The target was an acetyltransferase from Lactobacillaceae.

Target sequence: MQITQASLTDLEQIVAIERAGFTPKEAGSRQAFIDRINHFPETFLVAKVRDTVLGFICGPALVGDVIEDWMYEPGVKSASHPSSVMVLSLAVAPANRSQGIGSQLLTALSKVATNLGCRQLTLTCLVDRIPFYERNGYQNHGVATSTHANEVWYNMIKPL

Starting minibinder sequence: ESALSKFIKGLFKLMDKIEDDPKAYSKEKAFEEYKKLLEKFKKEYEKEEDEEDEEEIKIALETLKDLFPNFLGDVFKEALKNQ

Backbone model:
């Protein structure tokens, strides 16, 4: 297994993995993933065995401490002098879950974030995913400000 | 382009056809289209000594079986039980 930057040749499998892991309303669109591959490829990583994508992680490198809703929209590009990598999505294909691939993707992105001069990675997750991120060095910073919807999200931050 | 890469592309094209016109596809029709893709893959794979090993193909097939819509996923899972 190798972890590399995503390319457009990975797109179909990335979109399929996203759709397998999230509801239709939660899942990013095909166009959103095209945009992300093109705009922040250095922080868009795939775990692969030859031509098969097993999982992926992505997000822009920005100035700021927490995820905001505008970061999911098209056109977002990494800042020149970022402070954080904003993890927008982490997904592993169902057959490959519980094999440490998610943790390996988080670790690989942490190395990229350090090399970019970021001081942290930040994300939001549902309550049932908090133990997973805590095992990966993330700290629970409480309920996210986008909690007015039907779901409660938690800010998780990993210092580098 | 490897035989496995062509097979993966063919599977996603079949999924797109089913999503575009679901009334035109029965489980039987989807299974027949899948079998054609599999036969083409087997034929081309036999010509590609050492490009892909059987363990990598197994990983690919296990990964892909759960990525398709339920009815095509059921067809794919059933086909894998016969290996």
């Amino acid at each position: 297994m190798q972890i590399t930057q995503a390319s457009l040749t990975d797109l179909e499998q990335i979109v399929a993995i996203e759709r397998a892991g999230f509801t239709p309303k939660e899942a990013g669109s095909r166009q959103a993933f095209i945009d992300r591959i093109n705009h922040f490829p250095e922080t868009f990583l795939v775990a692969k065995v030859r031509d098969t994508v097993l999982g992926f992680i992505c997000g822009p490198a920005l100035v700021g401490d927490v995820i905001e809703d505008w970061m999911y929209e098209p056109g977002v590009k990494s800042a020149s002098h970022p402070s954080s990598v904003m993890v927008l999505s982490l997904a592993v294909a169902p057959a490959n879950r519980s094999q440490g691939i998610g943790s390996q993707l988080l670790t690989a992105l942490s190395k990229v974030a350090t090399n970019l001069g970021c001081r942290q990675l930040t994300l939001t997750c549902l309550v049932d995913r908090i133990p997973f991120y805590e095992r990966n060095g993330y700290q629970n910073h409480g309920v996210a400000t986008s909690t007015h919807a039907n779901e409660v999200w938690y800010n998780m931050i990993k210092p580098l | 382009e490897s035989a496995l890469s062509k097979f993966i592309k063919g599977l996603f094209k079949l999924m797109d056809k089913i999503e575009d016109d679901p009334k035109a596809y029965s489980k039987e029709k989807a299974f027949e289209e899948y079998k054609k893709l599999l036969e083409k893959f087997k034929k081309e794979y036999e010509k590609e000594e050492d490009e892909e090993d059987e363990e990598e193909i197994k990983i690919a097939l296990e990964t892909l079986k759960d990525l398709f819509p339920n009815f095509l996923g059921d067809v794919f899972k059933e086909a894998l039980k016969n290996q």

All structures and outcomes described here are a structural model's predictions, plausible but untested by experiment.

The first mutant combined S5K in the binder's first helix with D66G in its third. S5 had only grazed target D51, while D66 had rested against target P94. By the model's reckoning, this mutant was a far stronger binder than the starting design, and both swaps were kept. K5 lay against target D51, G66 hardly reached target P94, and binder I8 eased away from target Q13. A lysine suits an acidic neighbor, and glycine may have relieved crowding, but their contributions could not be separated.

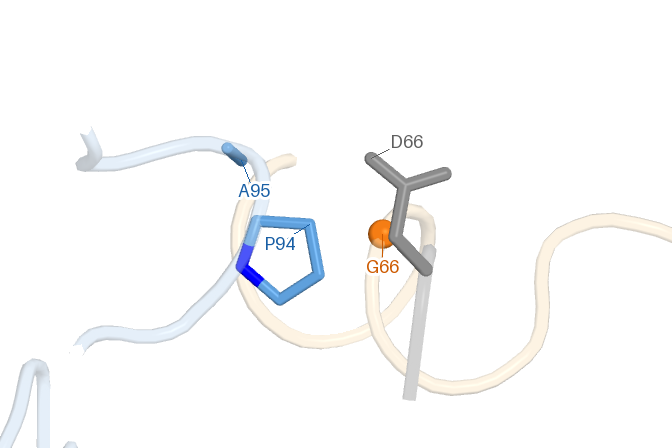
The D66G swap beside target P94 and A95, with the old side chain in gray, the new residue in orange and target residues in blue. Throughout, dashed lines are the polar contacts of just the one model drawn; some don't hold up in repeat predictions, and the text doesn't count them.

The next mutant carried E52D and A60L. Binder E52, in a loop, had touched target R50 near the like charge of target D51, and A60 had sat against target T52. With these swaps engineered in, the target was predicted to find the binder a far looser partner, and they were dropped. No reliable binding arrangement emerged. Leucine may have been too bulky for the space that alanine filled, although the shortened loop side chain could also have mattered.

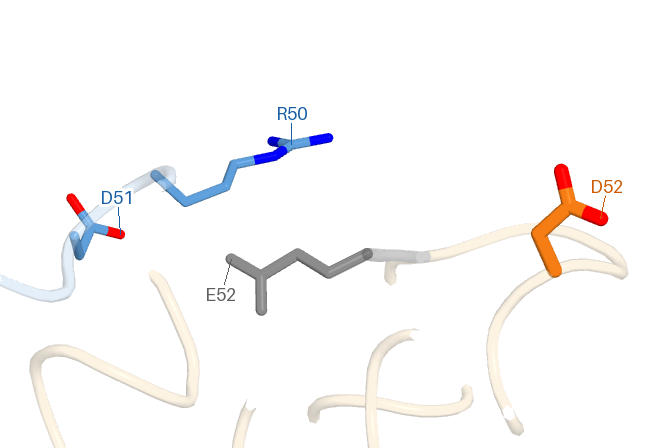
E52D near target R50 and D51, with the mutant laid onto the earlier design's pose.

F12M, E19A and I59T were tried together. F12 had covered target E12, Q13 and A16, E19 had brushed target R19, and I59 had just reached target V49, L54 and N96. In silico, the swaps left affinity about the same, and none was adopted. Methionine touched the same residues as phenylalanine, suggesting that a long nonpolar side chain could stand in for the ring. Elsewhere, binder D16 gained a salt bridge to target R30, while binder E56 lost one to target R50.

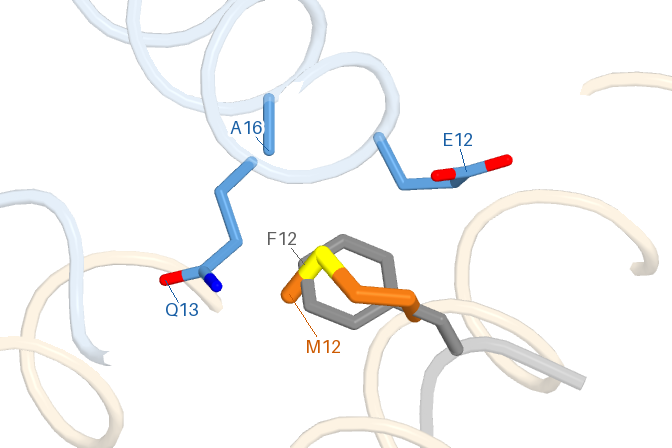
F12M against target E12, Q13 and A16.

Another mutant altered the third helix with E56L, A60R and L67F. E56 had touched target V49 and paired with target R50, A60 had met target T52, and L67 had lain on target A16 and I17. Regarding the target, this was predicted to be a far worse binder than the best design so far. The model could not place it with confidence. Removing a salt bridge while enlarging two contact residues offered several possible causes.

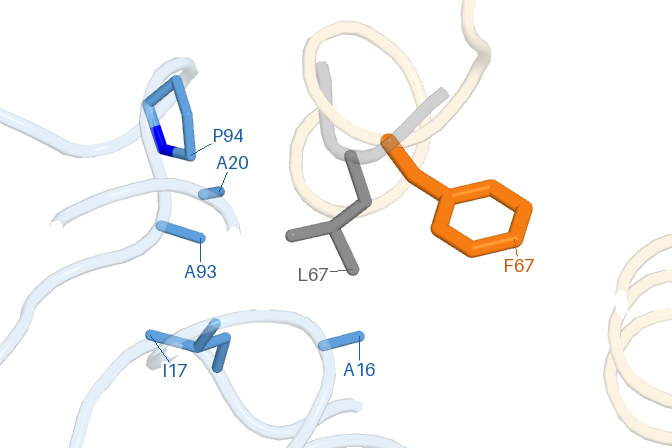
L67F among target A16, I17, A20, A93 and P94, with the mutant laid onto the earlier design's pose.

F12Q was then paired with T63V. F12 had lain across target E12, Q13 and A16, while T63 had touched target T52 and hydrogen-bonded to target N96. The model reckoned this mutant a much weaker binder than the best design so far, and found no convincing complex. Valine resembles threonine in shape but lacks its hydroxyl, and glutamine makes a nonpolar position polar. Either loss might have undermined the interface.

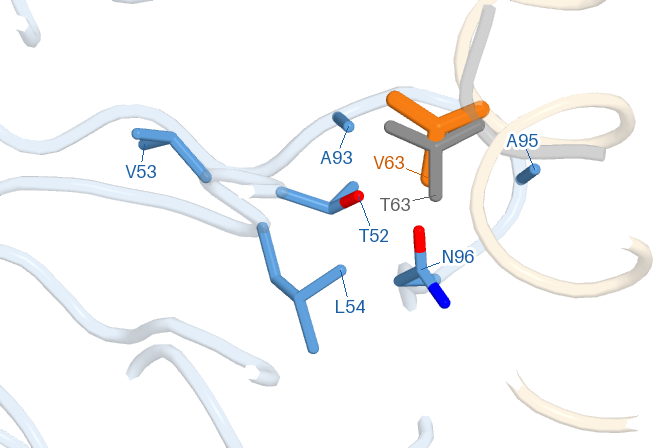
T63V and its surroundings, including target T52, L54 and N96.

The swaps I8V and E62W changed two lightly engaged residues. I8 had skimmed target Q13, D51 and T52, and E62 had skimmed target A95. Given this pair, the target was expected to find the binder a looser partner, so the best design so far stood. W62 settled against target A95, binder I57 met target R50, and binder I59 and T63 met target L54. These added contacts did not explain the decline, though the shorter V8 no longer reached target D51.

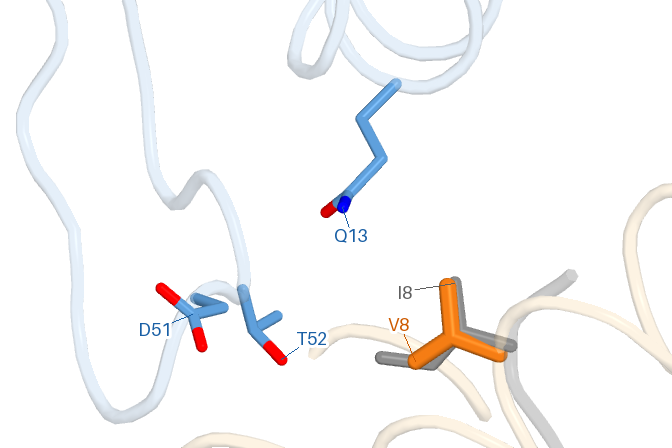
I8V near target Q13, D51 and T52.

G66Y was tested alone, at the glycine that scarcely touched target P94. In silico, it lowered affinity sharply, and glycine stayed. The tyrosine lay against target P94 and A95, and binder I59 gained contact with target L54. Since the earlier removal of aspartate had accompanied a large gain, a reasonable inference was that this spot on the target accommodated a side chain poorly, even one that made contacts.

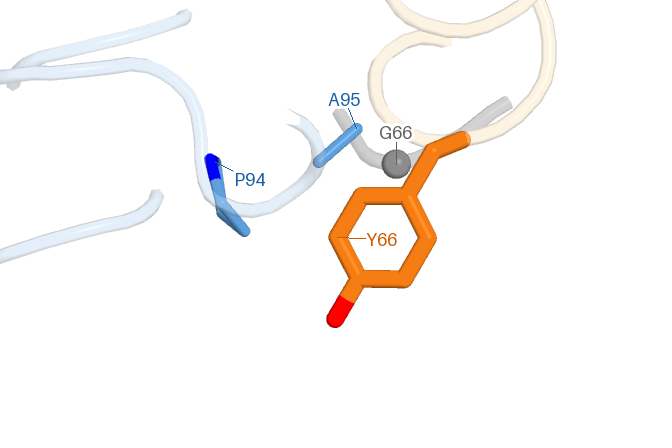
G66Y beside target P94 and A95.

Next came E54D and L67I. Binder E54 had made no lasting target contact, whereas L67 had touched target A16 and I17. Toward the target, the mutant was predicted to be a better binder than the best design so far, and both swaps were carried forward. I67 kept only the contact with A16. Binder L4 and I57 now met target R50 and binder I59 met target V49, while binder K5 and E56 drew away from target D51 and V49, respectively. A small resettling of the helices may have produced the gain.

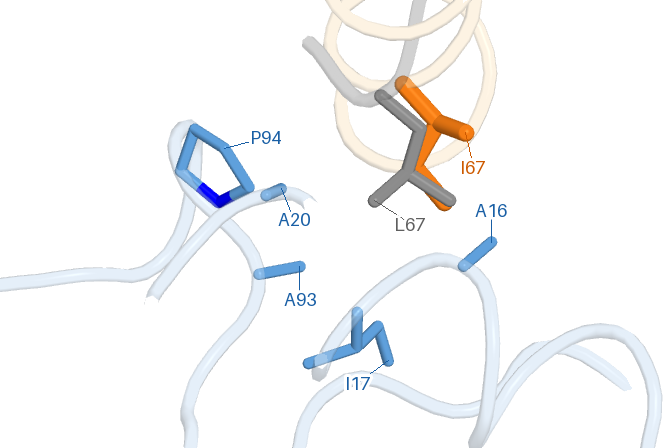
L67I among target A16, I17, A20, A93 and P94.

L4R, E56W and L64Y were introduced into that design. L4 and E56 had both flanked target R50, and L64 had touched target T52. By the model's reckoning, the result was a far weaker binder, and it was set aside. R4 formed a salt bridge with target D51 but sat near the positive target R50. W56 hydrogen-bonded to the backbone of target V49, and Y64 to target T52. Charge repulsion, along with contacts lost by binder I57, I59 and T63, may have outweighed the new bonds.

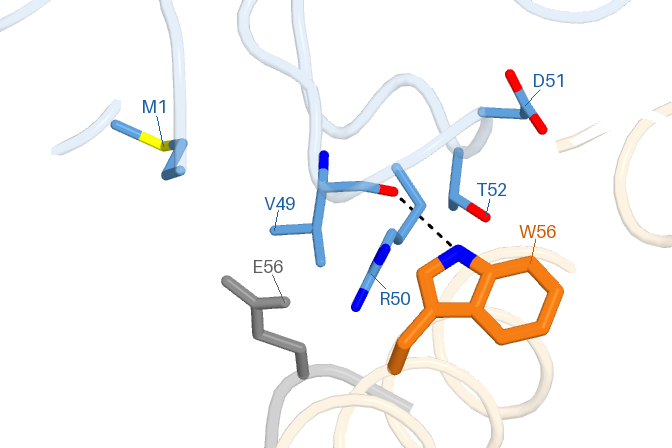
E56W with target M1, V49, R50, D51 and T52.

A further mutant joined L4D, at the leucine against target R50, to E62F, at the glutamate grazing target A95. With both built in, the target was predicted to find it a much looser partner than the best design so far. D4 formed a salt bridge with target R50 and F62 rested on target A95, but binder E19 lost its bridge to target R19. The contacts gave no clear explanation, although both charged replacements at position 4 and both aromatic ones at position 62 had now accompanied declines.

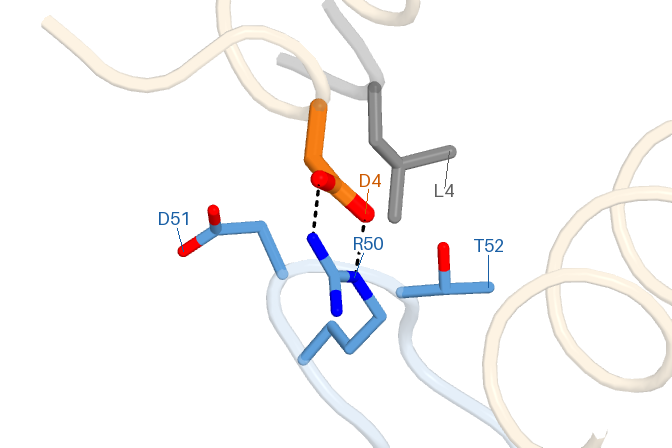
L4D beside target R50, D51 and T52.

E51Q, I57Q and N70W followed. Binder E51 had no regular partner on the target, I57 had leaned on target R50, and N70 on target A20. In silico, these swaps greatly lowered affinity relative to the best design so far, leaving no dependable pose. Glutamine may have weakened nonpolar contact with the arginine's hydrocarbon stem, or tryptophan may have been too large to fit beside target A20.

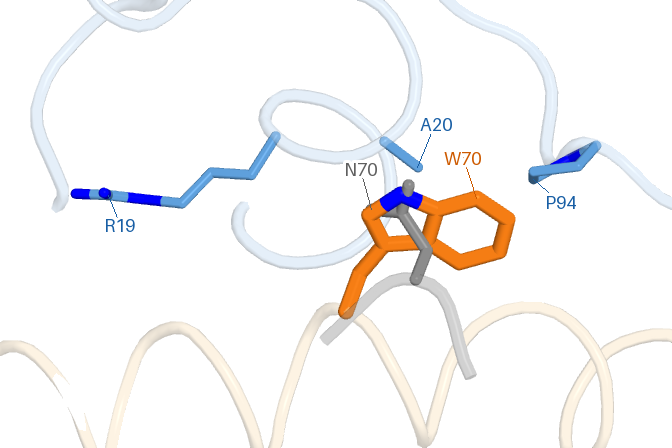
N70W near target R19, A20 and P94.

L4F and E56P replaced two residues that had both touched target R50. Regarding the target, this mutant was computed to be a far worse binder than the best design so far. Its position on the target was uncertain. Proline lacks the backbone hydrogen needed for regular helical bonding and may have distorted the third helix, besides removing an acid near the arginine. The larger residue at position 4 could also have contributed.

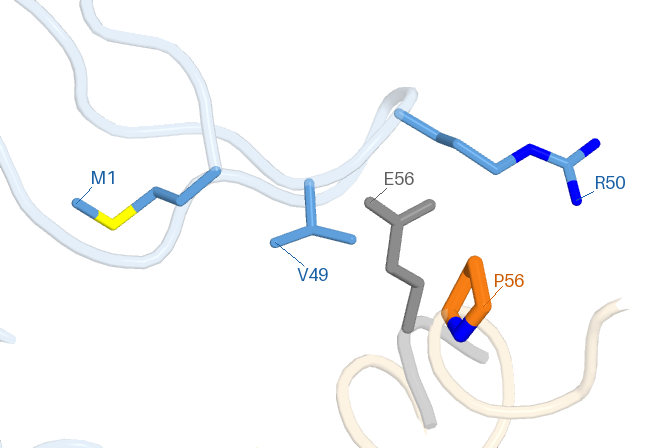
E56P near target M1, V49 and R50.

K17E and A24G were combined with the reversion I67L. Binder K17 and A24 had no steady contact with the target, and I67 had touched target A16. The model reckoned this a stronger binder than the best design so far, and all three swaps were retained. L67 reached both target A16 and I17 again, and binder K5 returned to target D51. Because opposite swaps at position 67 had each accompanied a gain, the changes away from the interface may have mattered more than the choice of leucine or isoleucine.

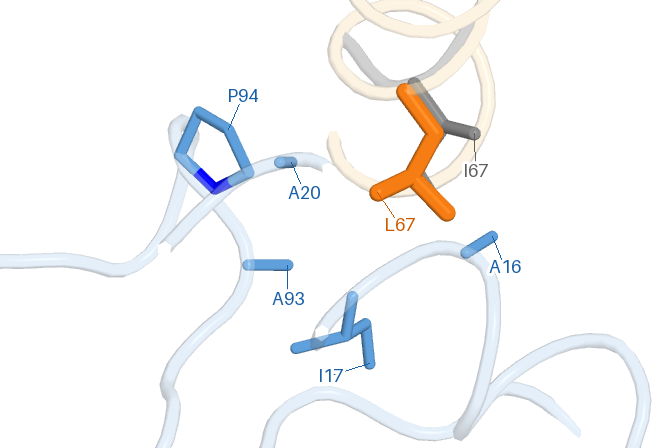
I67L among target A16, I17, A20, A93 and P94.

The single swap P69G changed a third-helix residue with no persistent target contact. Once it was engineered in, the target was predicted to find the binder a tighter partner, and this became the best design so far. G69 made no steady contact either, but binder D16 no longer sat near the like charge of target E12. The benefit was probably indirect: removing proline may have let the helix settle more comfortably.

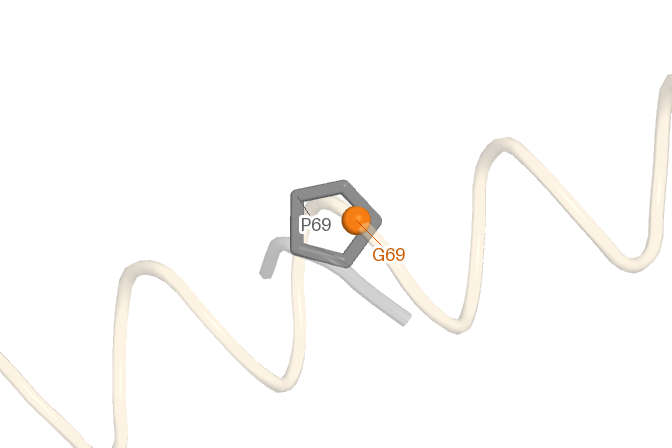
P69G in the binder, with no target residue close enough to be drawn.

K5E, F12L and D53P came next. K5 had touched target D51, F12 had spanned target E12, Q13 and A16, and the loop residue D53 had brushed target R50. In silico, affinity fell steeply, and the swaps were discarded. E5 paired with target R50, L12 met target Q13 and D51, and P53 had no stable contact. Binder L4 and I8 lost their holds on target R50 and D51, respectively. Reversing a charge beside an aspartate and shrinking the residue at position 12 may have shifted the first helix.

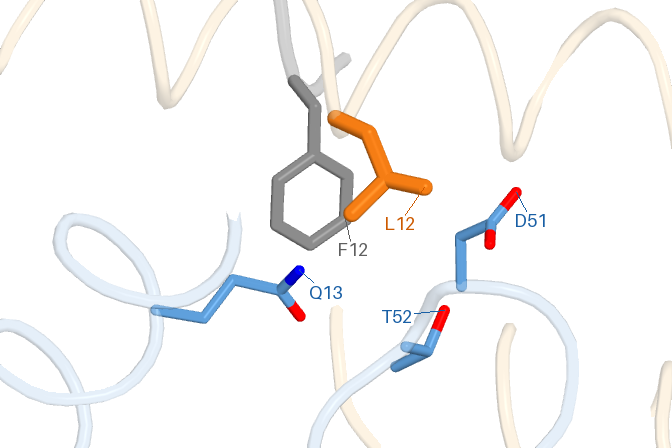
F12L near target Q13, D51 and T52, with the old binder laid onto the new pose.

F12I was tried with E19Q. F12 had contacted target E12, Q13 and A16, and E19 had formed a salt bridge with target R19. For this target, the mutant was predicted to be a worse binder than the best design so far. I12 kept only target E12, and the neutral Q19 merely grazed the arginine. Isoleucine probably lacked the reach of phenylalanine or methionine, although the lost salt bridge could have shared responsibility.

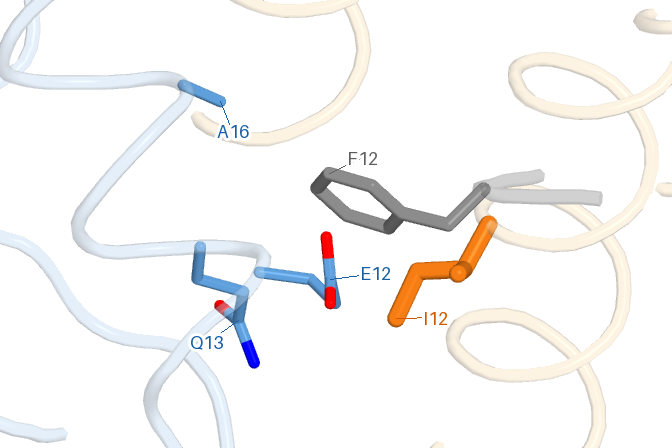
F12I with target E12, Q13 and A16.

Another mutant carried K5Y and E52D. Binder K5 had rested on target D51, and binder E52 on target R50. By the model's reckoning, it was about as good a binder as the best design so far, which remained in place. Y5 preserved the contact with target D51 and binder S2 gained a hydrogen bond to it, while D52 lost steady contact. A positive charge at position 5 thus seemed dispensable. Tolerance of E52D here also pointed toward A60L as the likelier culprit in their earlier pairing.

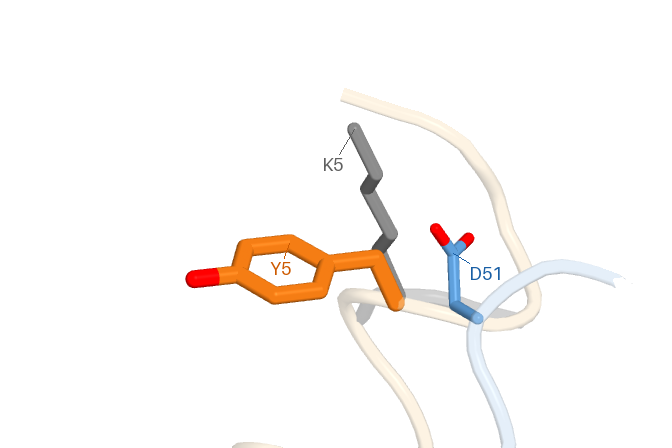
K5Y beside target D51.

I57L, A60D and D74L were made together. I57 had touched target R50, A60 had sat against target T52, and D74 had just reached target R19. With these swaps, the target was expected to find the binder a far looser partner, and they were not kept. The binder adopted a different pose, with L57 on target E12, L74 on target P24, and D60 skimming target A93 and A95. A charged group may have been hard to bury against target T52, consistent with the poor showing of every mutant that enlarged A60.

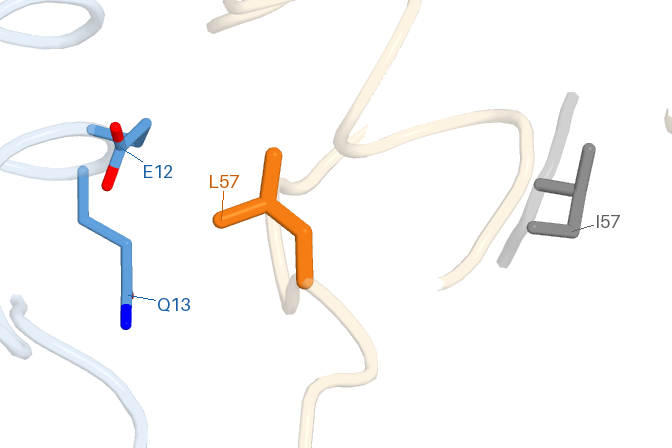
I57L near target E12 and Q13, with the old binder laid onto the new pose.

The best design overall was the one reached with P69G, and it was predicted to bind far better than the start, with a confidently modelled interface. It carried S5K, K17E, A24G, E54D, D66G and P69G, position 67 having returned to leucine.

Final sequence: ESALKKFIKGLFKLMDEIEDDPKGYSKEKAFEEYKKLLEKFKKEYEKEEDEEDDEEIKIALETLKGLFGNFLGDVFKEALKNQ

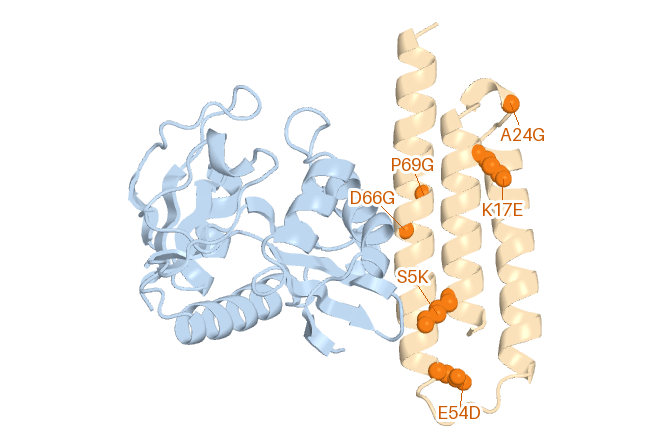
The whole final complex, with the target in pale blue, the binder in pale orange and side chains that differ from the start as orange spheres.

Taken together, the predictions favored a binder that laid nonpolar side chains along the target helix running through E12, Q13, A16 and I17. Binder position 12 called for phenylalanine or perhaps methionine, and position 67 for leucine or isoleucine. Nearby, binder E19 paired with target R19, and binder N70 rested on target A20. Along the target stretch from V49 to L54, the favored binder offered a small A60, nonpolar I59 and L64, and a T63 able to hydrogen-bond to target N96. It surrounded target R50 with nonpolar L4 and I57 and acidic D50, E52 and E56, and met target D51 with I8 and a lysine or tyrosine at position 5.

The clearest predicted preferences, each from a single swap, were for glycine over tyrosine at binder position 66 and glycine over proline at 69. Less certainly, because the swaps came in groups, the predictions favored avoiding larger residues at 60, charges at 4, aromatic rings at 62, glutamine, leucine or isoleucine at 12, and loss of the acid at 56 or the hydroxyl at 63. Extra contacts from bulkier side chains were no guarantee of better predicted binding.